Tuning a nanobody against a GNAT family acetyltransferase

The surface this nanobody covers is made of a short helix, the loop leading into it, parts of several strands, and a second loop carrying a pair of tyrosines and a lysine. It belongs to a GNAT family acetyltransferase from Tritrichomonadida. Every structure and outcome here is a computational prediction, and no binding has been measured.

The target sequence is: MSAAKDPVSFGPVDKSTVGLLKIIHRELLPVHYTENIYELIKQGQQAKGELAFYNNDTAVGEICYRLEDVDGVKKLYIMTLGVLTTYQRMGIATKLVNHALENANDATEVYLHVHVENEKAMKFYEKLGFKKGDLIEKYYKSLENGNAYVFSRPIKVE

The starting nanobody, a VHH of 122 residues, is: QVQLVESGGGLVQPGGSLRLSCAASGFNIAFYAMGWYRQAPGKQRELVARFIEFESPEYADSVKGRFTISGDNAKNTVYLQMNSLKPEDTAVYYCNALELGPGPGPDGPEYWGQGTQVTVSS

A model of the two together, with the target as the first chain:
Amino acid sequence: MSAAKDPVSFGPVDKSTVGLLKIIHRELLPVHYTENIYELIKQGQQAKGELAFYNNDTAVGEICYRLEDVDGVKKLYIMTLGVLTTYQRMGIATKLVNHALENANDATEVYLHVHVENEKAMKFYEKLGFKKGDLIEKYYKSLENGNAYVFSRPIKVE
Amino acid sequence: QVQLVESGGGLVQPGGSLRLSCAASGFNIAFYAMGWYRQAPGKQRELVARFIEFESPEYADSVKGRFTISGDNAKNTVYLQMNSLKPEDTAVYYCNALELGPGPGPDGPEYWGQGTQVTVSS
Repeated sequence: MSAAKDPVSFGPVDKSTVGLLKIIHRELLPVHYTENIYELIKQGQQAKGELAFYNNDTAVGEICYRLEDVDGVKKLYIMTLGVLTTYQRMGIATKLVNHALENANDATEVYLHVHVENEKAMKFYEKLGFKKGDLIEKYYKSLENGNAYVFSRPIKVE
Repeated sequence: QVQLVESGGGLVQPGGSLRLSCAASGFNIAFYAMGWYRQAPGKQRELVARFIEFESPEYADSVKGRFTISGDNAKNTVYLQMNSLKPEDTAVYYCNALELGPGPGPDGPEYWGQGTQVTVSS
């Protein structure tokens, strides 16, 4: 079952791999999660993480997400999504989103916030069927322009 | 819709106790720095206690040893146990939630409750 045509594999964030997640976040994110958030992801109950590996060796991408129950509506919230620059344009980010959706249980919607200036992210999520929703003013309180859009998509098409 | 609903305030004699509750809806408190602030008439709002899951709570010096903050994830509620109350603890107490970063940004939104009055008077 050696599949040379897809060199990308996936595994969960847990005690043994949370360090790899931190390395990717340090490379890609302008800010850092506090240790309590990494503890939540490591435990895998209230938050979950998935890593993408190239050639079953190098961790090259991540998605972190949580399952929410908002007024009886079950939703999946994407906390972070990132792929190391060298490994972009190989469909890894799309596969990571699909892995999160496969773990969505009975959630009927996936959503996230995207900064109004992040056109690359907005185009990516639109191509995945997300729709730009409400503008949330001053969502990021520490930024001069902290506005964000909600992006959302149904998980099942009926 | 995010809501923070405080309860448990009231009138109490010096040396008495009260327990404040802050029931959160619309978000999971595990991902937030949950706090209690207070504001006495004519004074600035001040931090009383801060709770972050898996971290030691933080307290204002004036309440250390008398107040205890705790969280109950199953009820999505944060509590402030206030013992040995003094007249200077008289204030409106506000629940606060600040989403812990990164995000996709340095920090997320901040929410406030409507407040609950605590009056310590003989």

Residues are numbered sequentially along each chain, without an antibody numbering scheme. In the starting model, the binder's CDR1 and CDR2 loops sit against the target helix around N36 and L40, while CDR3 reaches across to the target loops at L29 to Y33 and Y139 to S142. Each trial mutates the best binder so far, called the parent, and is compared with it.

Trial 1 combines L100M, P102Y and E110D in CDR3, and the variant underperforms in silico. In the parent, L100 packs against the target's I37, P102 nestles among its L29, V31, H32 and Y33, and E110 lies against its K141. The variant has no reliably predicted pose. Tyrosine may be too bulky for the proline's place, but the effects of the three mutations cannot be separated.

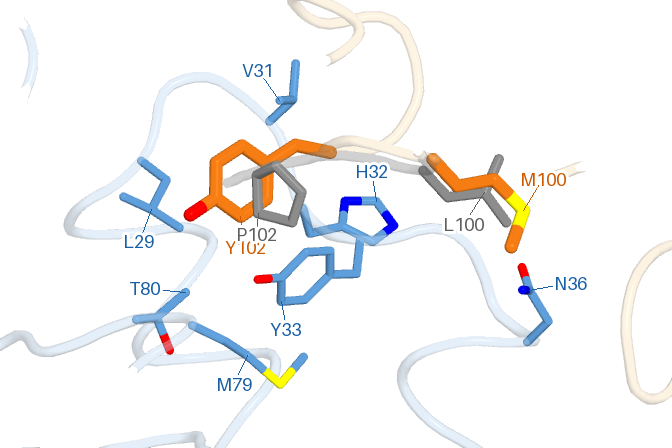
P102Y and L100M near target residues L29, V31, H32 and Y33, with old side chains in gray, new ones in orange and the target's residues in blue. Dashes in these pictures mark polar contacts in a single prediction; the description keeps to bonds found in a majority of the models.

Trial 2 makes I52T in CDR2, and predicted affinity decreases. The isoleucine rests on N36 of the target helix, whereas with threonine the binder's placement becomes uncertain. Threonine keeps the branched shape but is smaller and more polar, so it probably covers N36 less well.

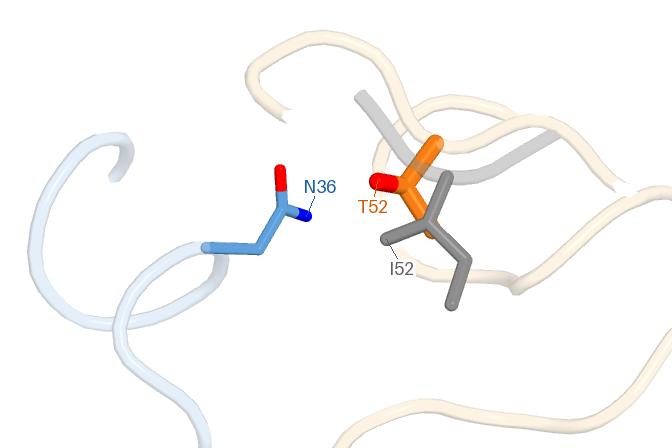
I52T beside the target's N36.

With F31H in CDR1, trial 3 underperforms the parent in silico. F31 fills a pocket formed by the target's I37, L40, Q46, A47, R66 and M79, and the histidine variant yields no dependable model of the complex. A smaller, polar ring is plausibly a poor match for the largely hydrocarbon lining.

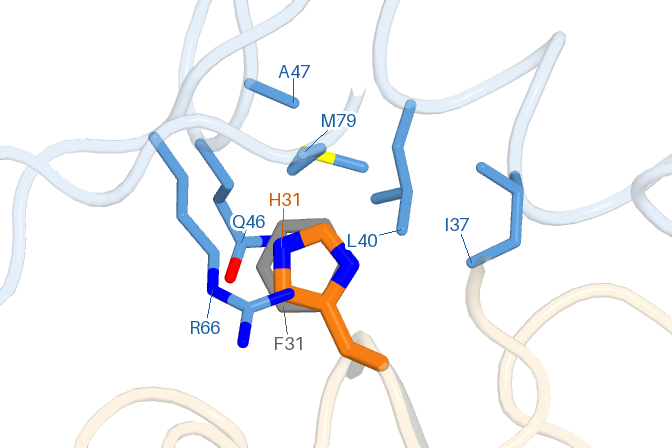
F31H, laid onto the earlier design's pose, among the target's I37, L40, Q46, A47, R66 and M79.

Trial 4 tests P102E in CDR3, and predicted affinity goes down. The proline packs against the target's L29, V31, H32 and Y33, while the glutamate variant cannot be placed with confidence. A likely cost is burying a negative charge in a mostly nonpolar hollow.

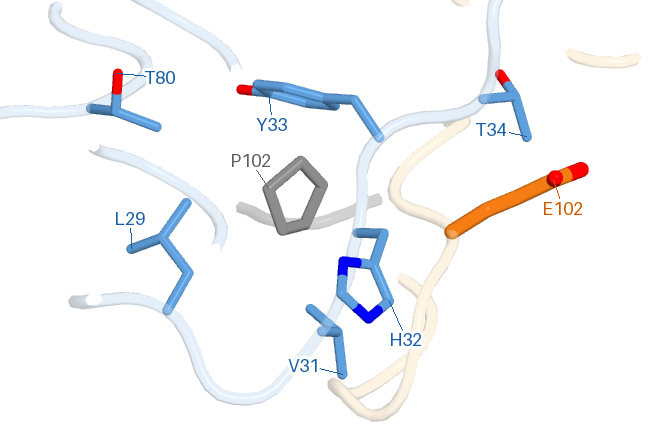
P102E, laid onto the earlier design's pose, near the target's L29, V31, H32, Y33, T34 and T80.

Trial 5 introduces D107R in CDR3, and predicted affinity increases sharply. The aspartate hydrogen bonds to the target's S142, including its backbone, whereas the arginine lies against Y139 and Y140. The surrounding loop changes its grip too. The binder's P106 and G108 form backbone-to-backbone hydrogen bonds with the target's K141 and Y139 respectively, and L98 packs against K141, while P109 and E110 lose their contacts. The gain may owe more to this backbone pairing than to the new positive charge. D107R is carried forward.

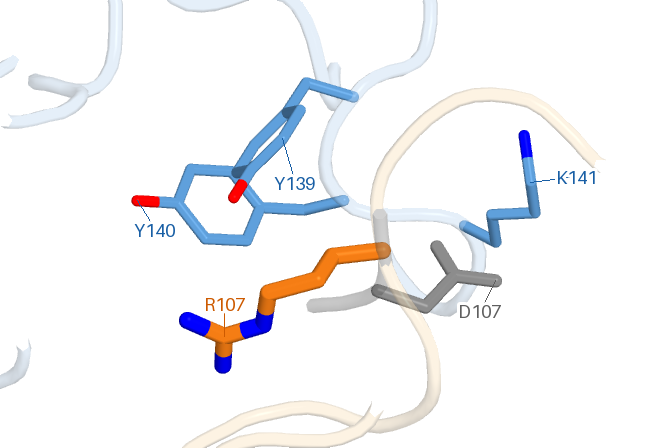
D107R with the target's Y139, Y140 and K141, the old binder laid onto the new pose.

Next door, trial 6 makes P106R, and the variant underperforms by a wide margin in silico. The proline's backbone bond to the target's K141 disappears, and the arginine packs against T34 instead. The binder's R107 and G108 let go of the target's Y139, and L98 leaves K141, although P109 returns to Y139. In this parent, the rigid proline seems to hold the loop in its paired shape.

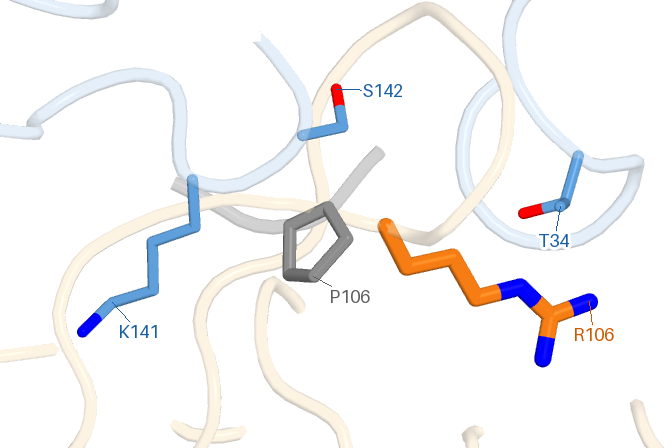
P106R with the target's T34, K141 and S142.

In trial 7, P102V outperforms the parent in silico. The proline by now touches the target's Y33 and T80, while valine keeps T80 and reaches H25, I37 and Y38. Elsewhere, the binder's A30 gains a backbone hydrogen bond to the target's N36, L100 meets T34, and P106 packs against K141. Given the glutamate result, the site appears to suit a compact nonpolar residue, and valine may settle in better because its backbone is freer than proline's. The valine stays.

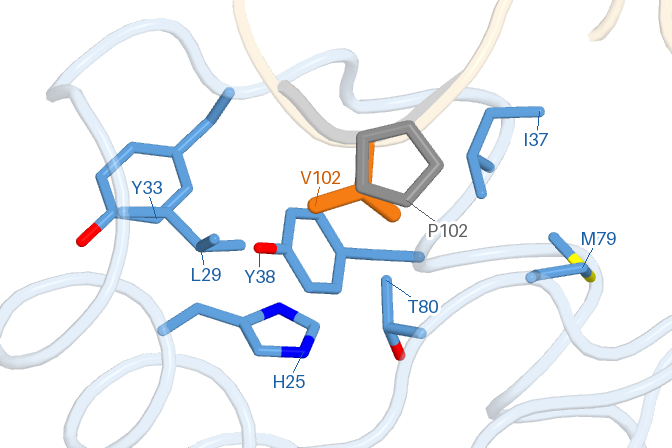
P102V among the target's H25, L29, Y33, I37, Y38, M79 and T80.

Trial 8 brings together F54S in CDR2 with R107H and G108D in CDR3, and predicted affinity decreases steeply. In the parent, F54 covers the target's N36, E39 and L40, R107 lies on Y139 and Y140, and the G108 backbone bonds to Y139 and K141. No trustworthy pose emerges for the variant. Serine removes a broad ring, and aspartate restricts a flexible glycine backbone, so either could contribute, as could the histidine.

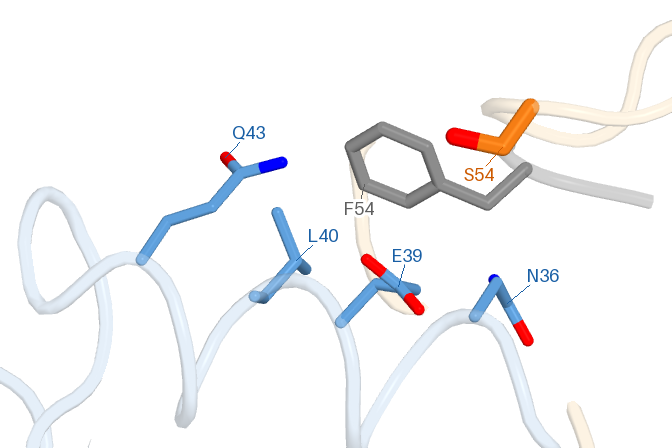
F54S beside the target's N36, E39, L40 and Q43.

Trial 9 combines G26L in CDR1 with E99D and P106R in CDR3, and predicted affinity increases. G26 has no steady target contact, and leucine only grazes the target's V70. The shorter acid at 99 keeps the salt bridge to the target's R66. R106 gives up the proline's contacts with K141 and packs against the target's P30, Y140 and L143.

The pose shifts as well, and the binder's R107 now supplies the backbone bond to K141. V102 trades the target's H25 and T80 for Y139 and Y140, and L100 leaves T34. P106R was costly alone in an earlier parent, so its effect appears to depend on the surrounding sequence. No single mutation can take the credit, and all three are kept.

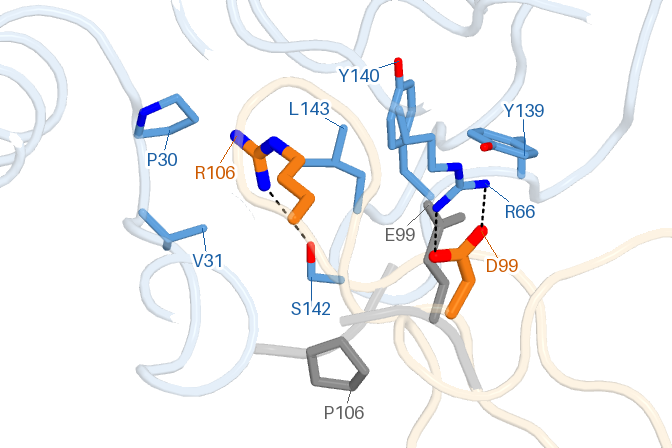
P106R and E99D with the target's P30, V31, R66, Y139, Y140 and L143, the old binder laid onto the new pose.

Trial 10 tries F54Y in CDR2, and predicted affinity is essentially unchanged. Both rings cover the target's N36, E39 and L40, and tyrosine adds a hydrogen bond to Q43. A bond at an exposed edge may do little more than replace one to water. The parent keeps its phenylalanine.

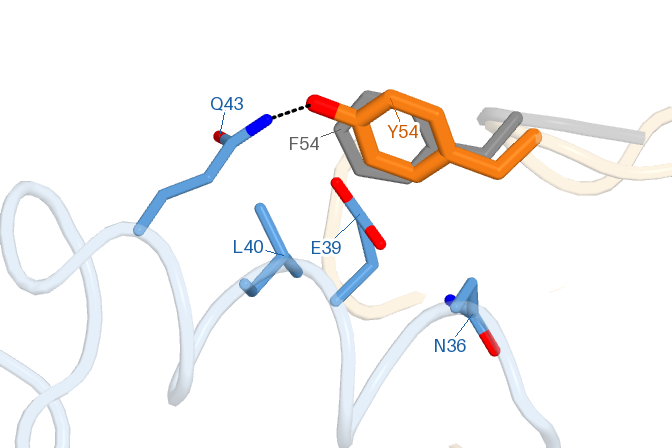
F54Y against the target's N36, E39, L40 and Q43.

Trial 11 makes I52Q in CDR2 along with R106H and E110D in CDR3, and it underperforms heavily in silico. Q52 swaps packing on the target's N36 for a hydrogen bond to T34. H106 holds the target's Y140 and L143 but loses P30, and D110 preserves the salt bridge that E110 makes with K141 in this parent. New contacts from the binder's F31 to M79 and P104 to T80 do not compensate. The lost packing at 52 and 106 is a reasonable suspect, though neither mutation is isolated.

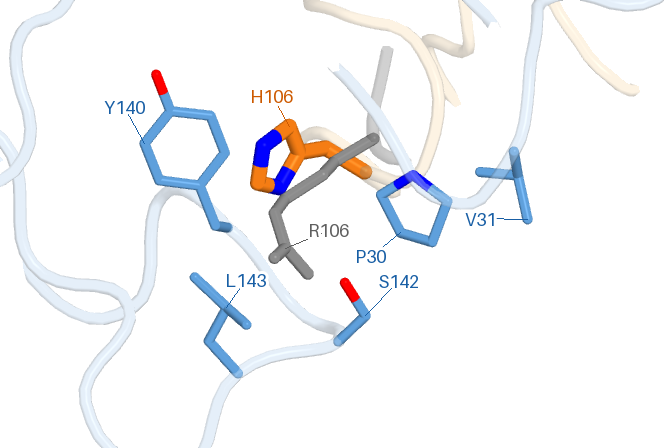
R106H with the target's P30, V31, Y140, S142 and L143.

Trial 12 makes I52S alone, and the decrease in predicted affinity is large. Serine scarcely reaches the target's N36, on which isoleucine packs, and the binder's L100 loses the target's I37. Additional contacts from the binder's N28, F31 and P104 fail to offset this. Together with the threonine result, this suggests that position 52 needs nonpolar bulk, even though its partner is polar.

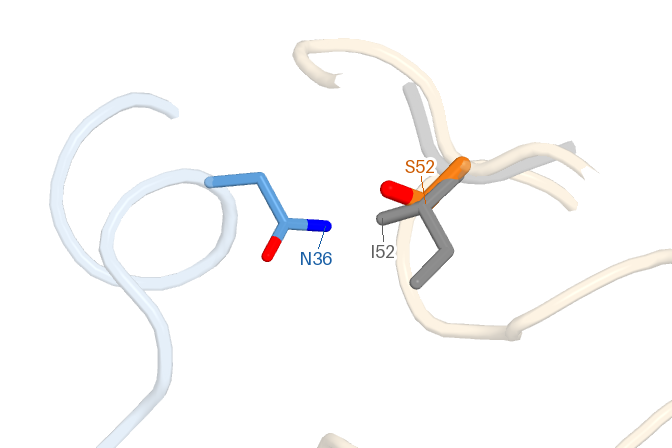
I52S next to the target's N36.

With N28G in CDR1, trial 13 outperforms the parent in silico. The asparagine hydrogen bonds to the target's Q46, which glycine only brushes. However, the neighboring F27 of the binder now packs against the target's R66 and E68, while V102 loses Y140. Glycine probably gives CDR1 the room or flexibility to bring that ring down, which seems to be worth more than the lost bond. N28G joins the parent.

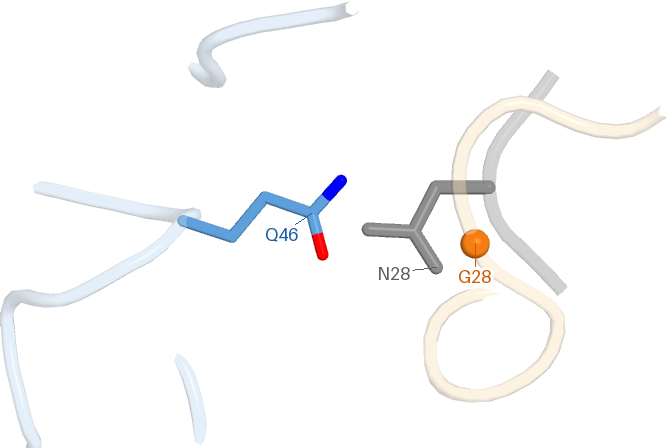
N28G beside the target's Q46.

Trial 14 tests R107L in CDR3, and the variant performs on a par with the parent in silico. In this parent the arginine only skims the target's Y139, Y140 and K141. Leucine packs against S142 and uses its backbone to bond with K141 and S142, while the binder's V102 and P104 pick up the target's Y140 and L29. A positive charge at 107 therefore looks dispensable, in line with a role for loop shape. Arginine is retained.

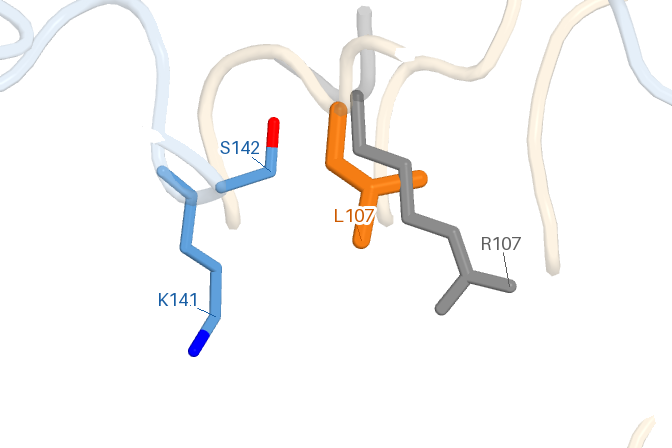
R107L with the target's K141 and S142.

Trial 15 puts G28M into CDR1, and predicted affinity decreases. Methionine packs against the target's Q46 and E68, making more contact than glycine does. But the binder's F27 loses R66 and E68, and A30 loses its backbone bond to N36, despite some added contacts in CDR3. As with asparagine, a side chain at 28 appears to keep F27 off the target.

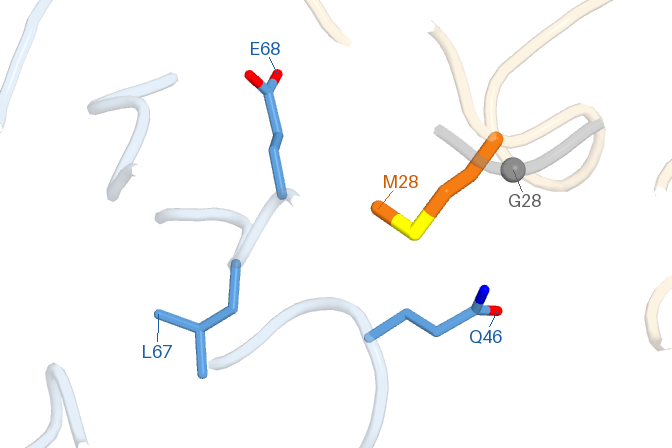
G28M near the target's Q46, L67 and E68.

In trial 16, G103M in CDR3 leaves predicted affinity about level. The glycine's backbone hydrogen bond to the target's Y140 gives way to methionine packing on the same residue, and the binder's R107 gains contact with K141. The exchange seems roughly even, and glycine stays.

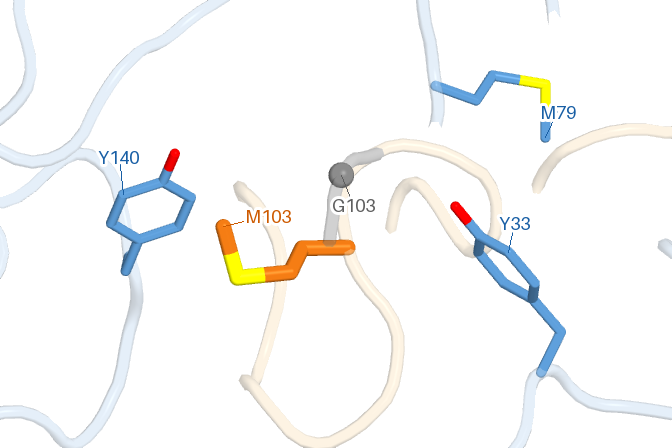
G103M with the target's Y33, M79 and Y140.

Trial 17 makes F31L in CDR1, which underperforms in silico. Phenylalanine touches the target's L40, Q46, A47 and R66, whereas leucine reaches only L40 and R66. The binder's A30 also loses its bond to the target's N36, though F27 gains V70. Since histidine fares poorly too, the pocket seems to need a side chain that is both large and nonpolar.

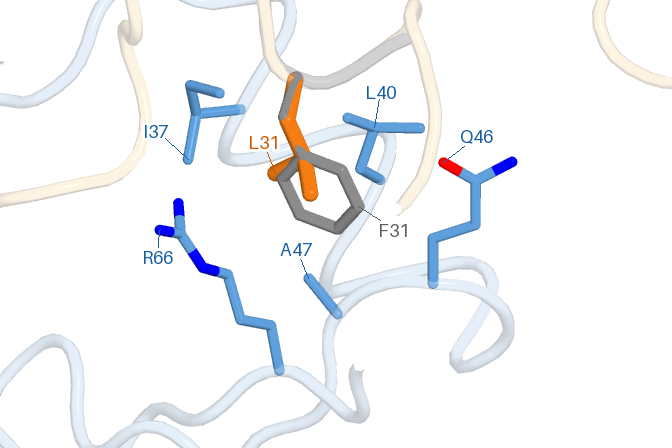
F31L among the target's I37, L40, Q46, A47 and R66.

Trial 18 combines I52Q in CDR2 with G101I and G105D in CDR3, and predicted affinity falls a long way. Q52 both packs on and hydrogen bonds to the target's N36. I101 exchanges the glycine's backbone bond to R66 for packing on V31 and Y33. Position 105 moves from light contact around the target's L29 to Y33 and T80 to a faint touch on S142.

The pose shifts, and although the binder's E53 and L100 gain contacts near N36, its D99 salt bridge to R66 and A30 bond to N36 both break. Replacing two glycines may force CDR3 out of shape, but the glutamine could share the blame.

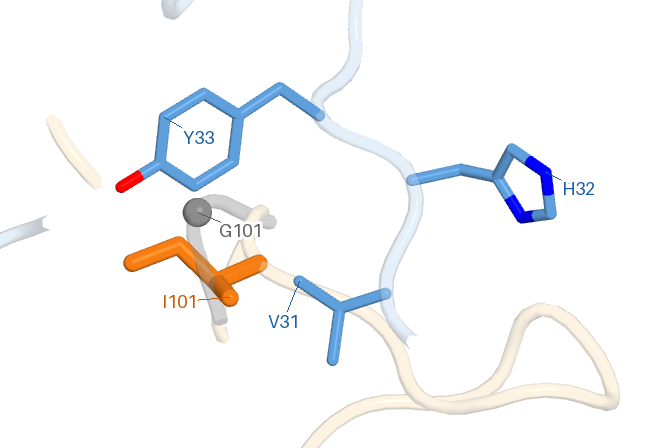
G101I with the target's V31, H32 and Y33, the old binder laid onto the new pose.

The best design overall is the one from trial 13, carrying G26L, N28G, E99D, P102V, P106R and D107R. It far outperforms the starting nanobody in silico, and its interface is predicted with confidence.

Its sequence is: QVQLVESGGGLVQPGGSLRLSCAASLFGIAFYAMGWYRQAPGKQRELVARFIEFESPEYADSVKGRFTISGDNAKNTVYLQMNSLKPEDTAVYYCNALDLGVGPGRRGPEYWGQGTQVTVSS

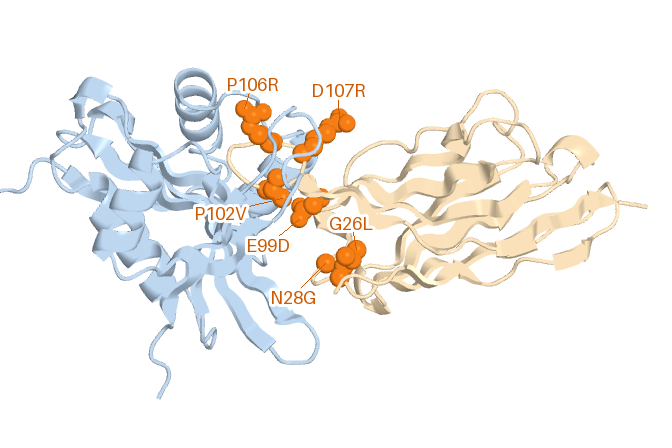
The whole final complex, with the target in pale blue, the binder in pale orange and the side chains that differ from the start as orange spheres.

Around this target's helix, the predictions favor large nonpolar side chains. The binder's F31 fills the pocket at the target's L40, Q46, A47 and R66, I52 covers N36, and either phenylalanine or tyrosine at 54 spreads over N36, E39 and L40. Glycine at 28 is favored, apparently because it lets F27 reach the target's R66 and E68.

In CDR3, the favored design pairs acids at 99 and 110 with the target's R66 and K141, and rests L100 on I37. A compact valine at 102, together with P104, R106 and P109, packs around the target's Y139, Y140 and L143. The backbones of the binder's G101, V102 and G103 bond to the target's R66, Y33 and Y140, although methionine is tolerated at 103. Position 107 accepts arginine or leucine, while arginine at 106 is favored only in the context it arrived with.

The models argue against smaller or more polar residues at 31 and 52, asparagine or methionine at 28, glutamate at 102 and aspartate at 107. Replacing the glycines at 101, 105 and 108 calls for caution, though those mutations were tested only in combinations. A new contact deserves to be weighed against what its neighbors lose, since the predicted gains here often seem to come from letting a whole loop sit better on the target.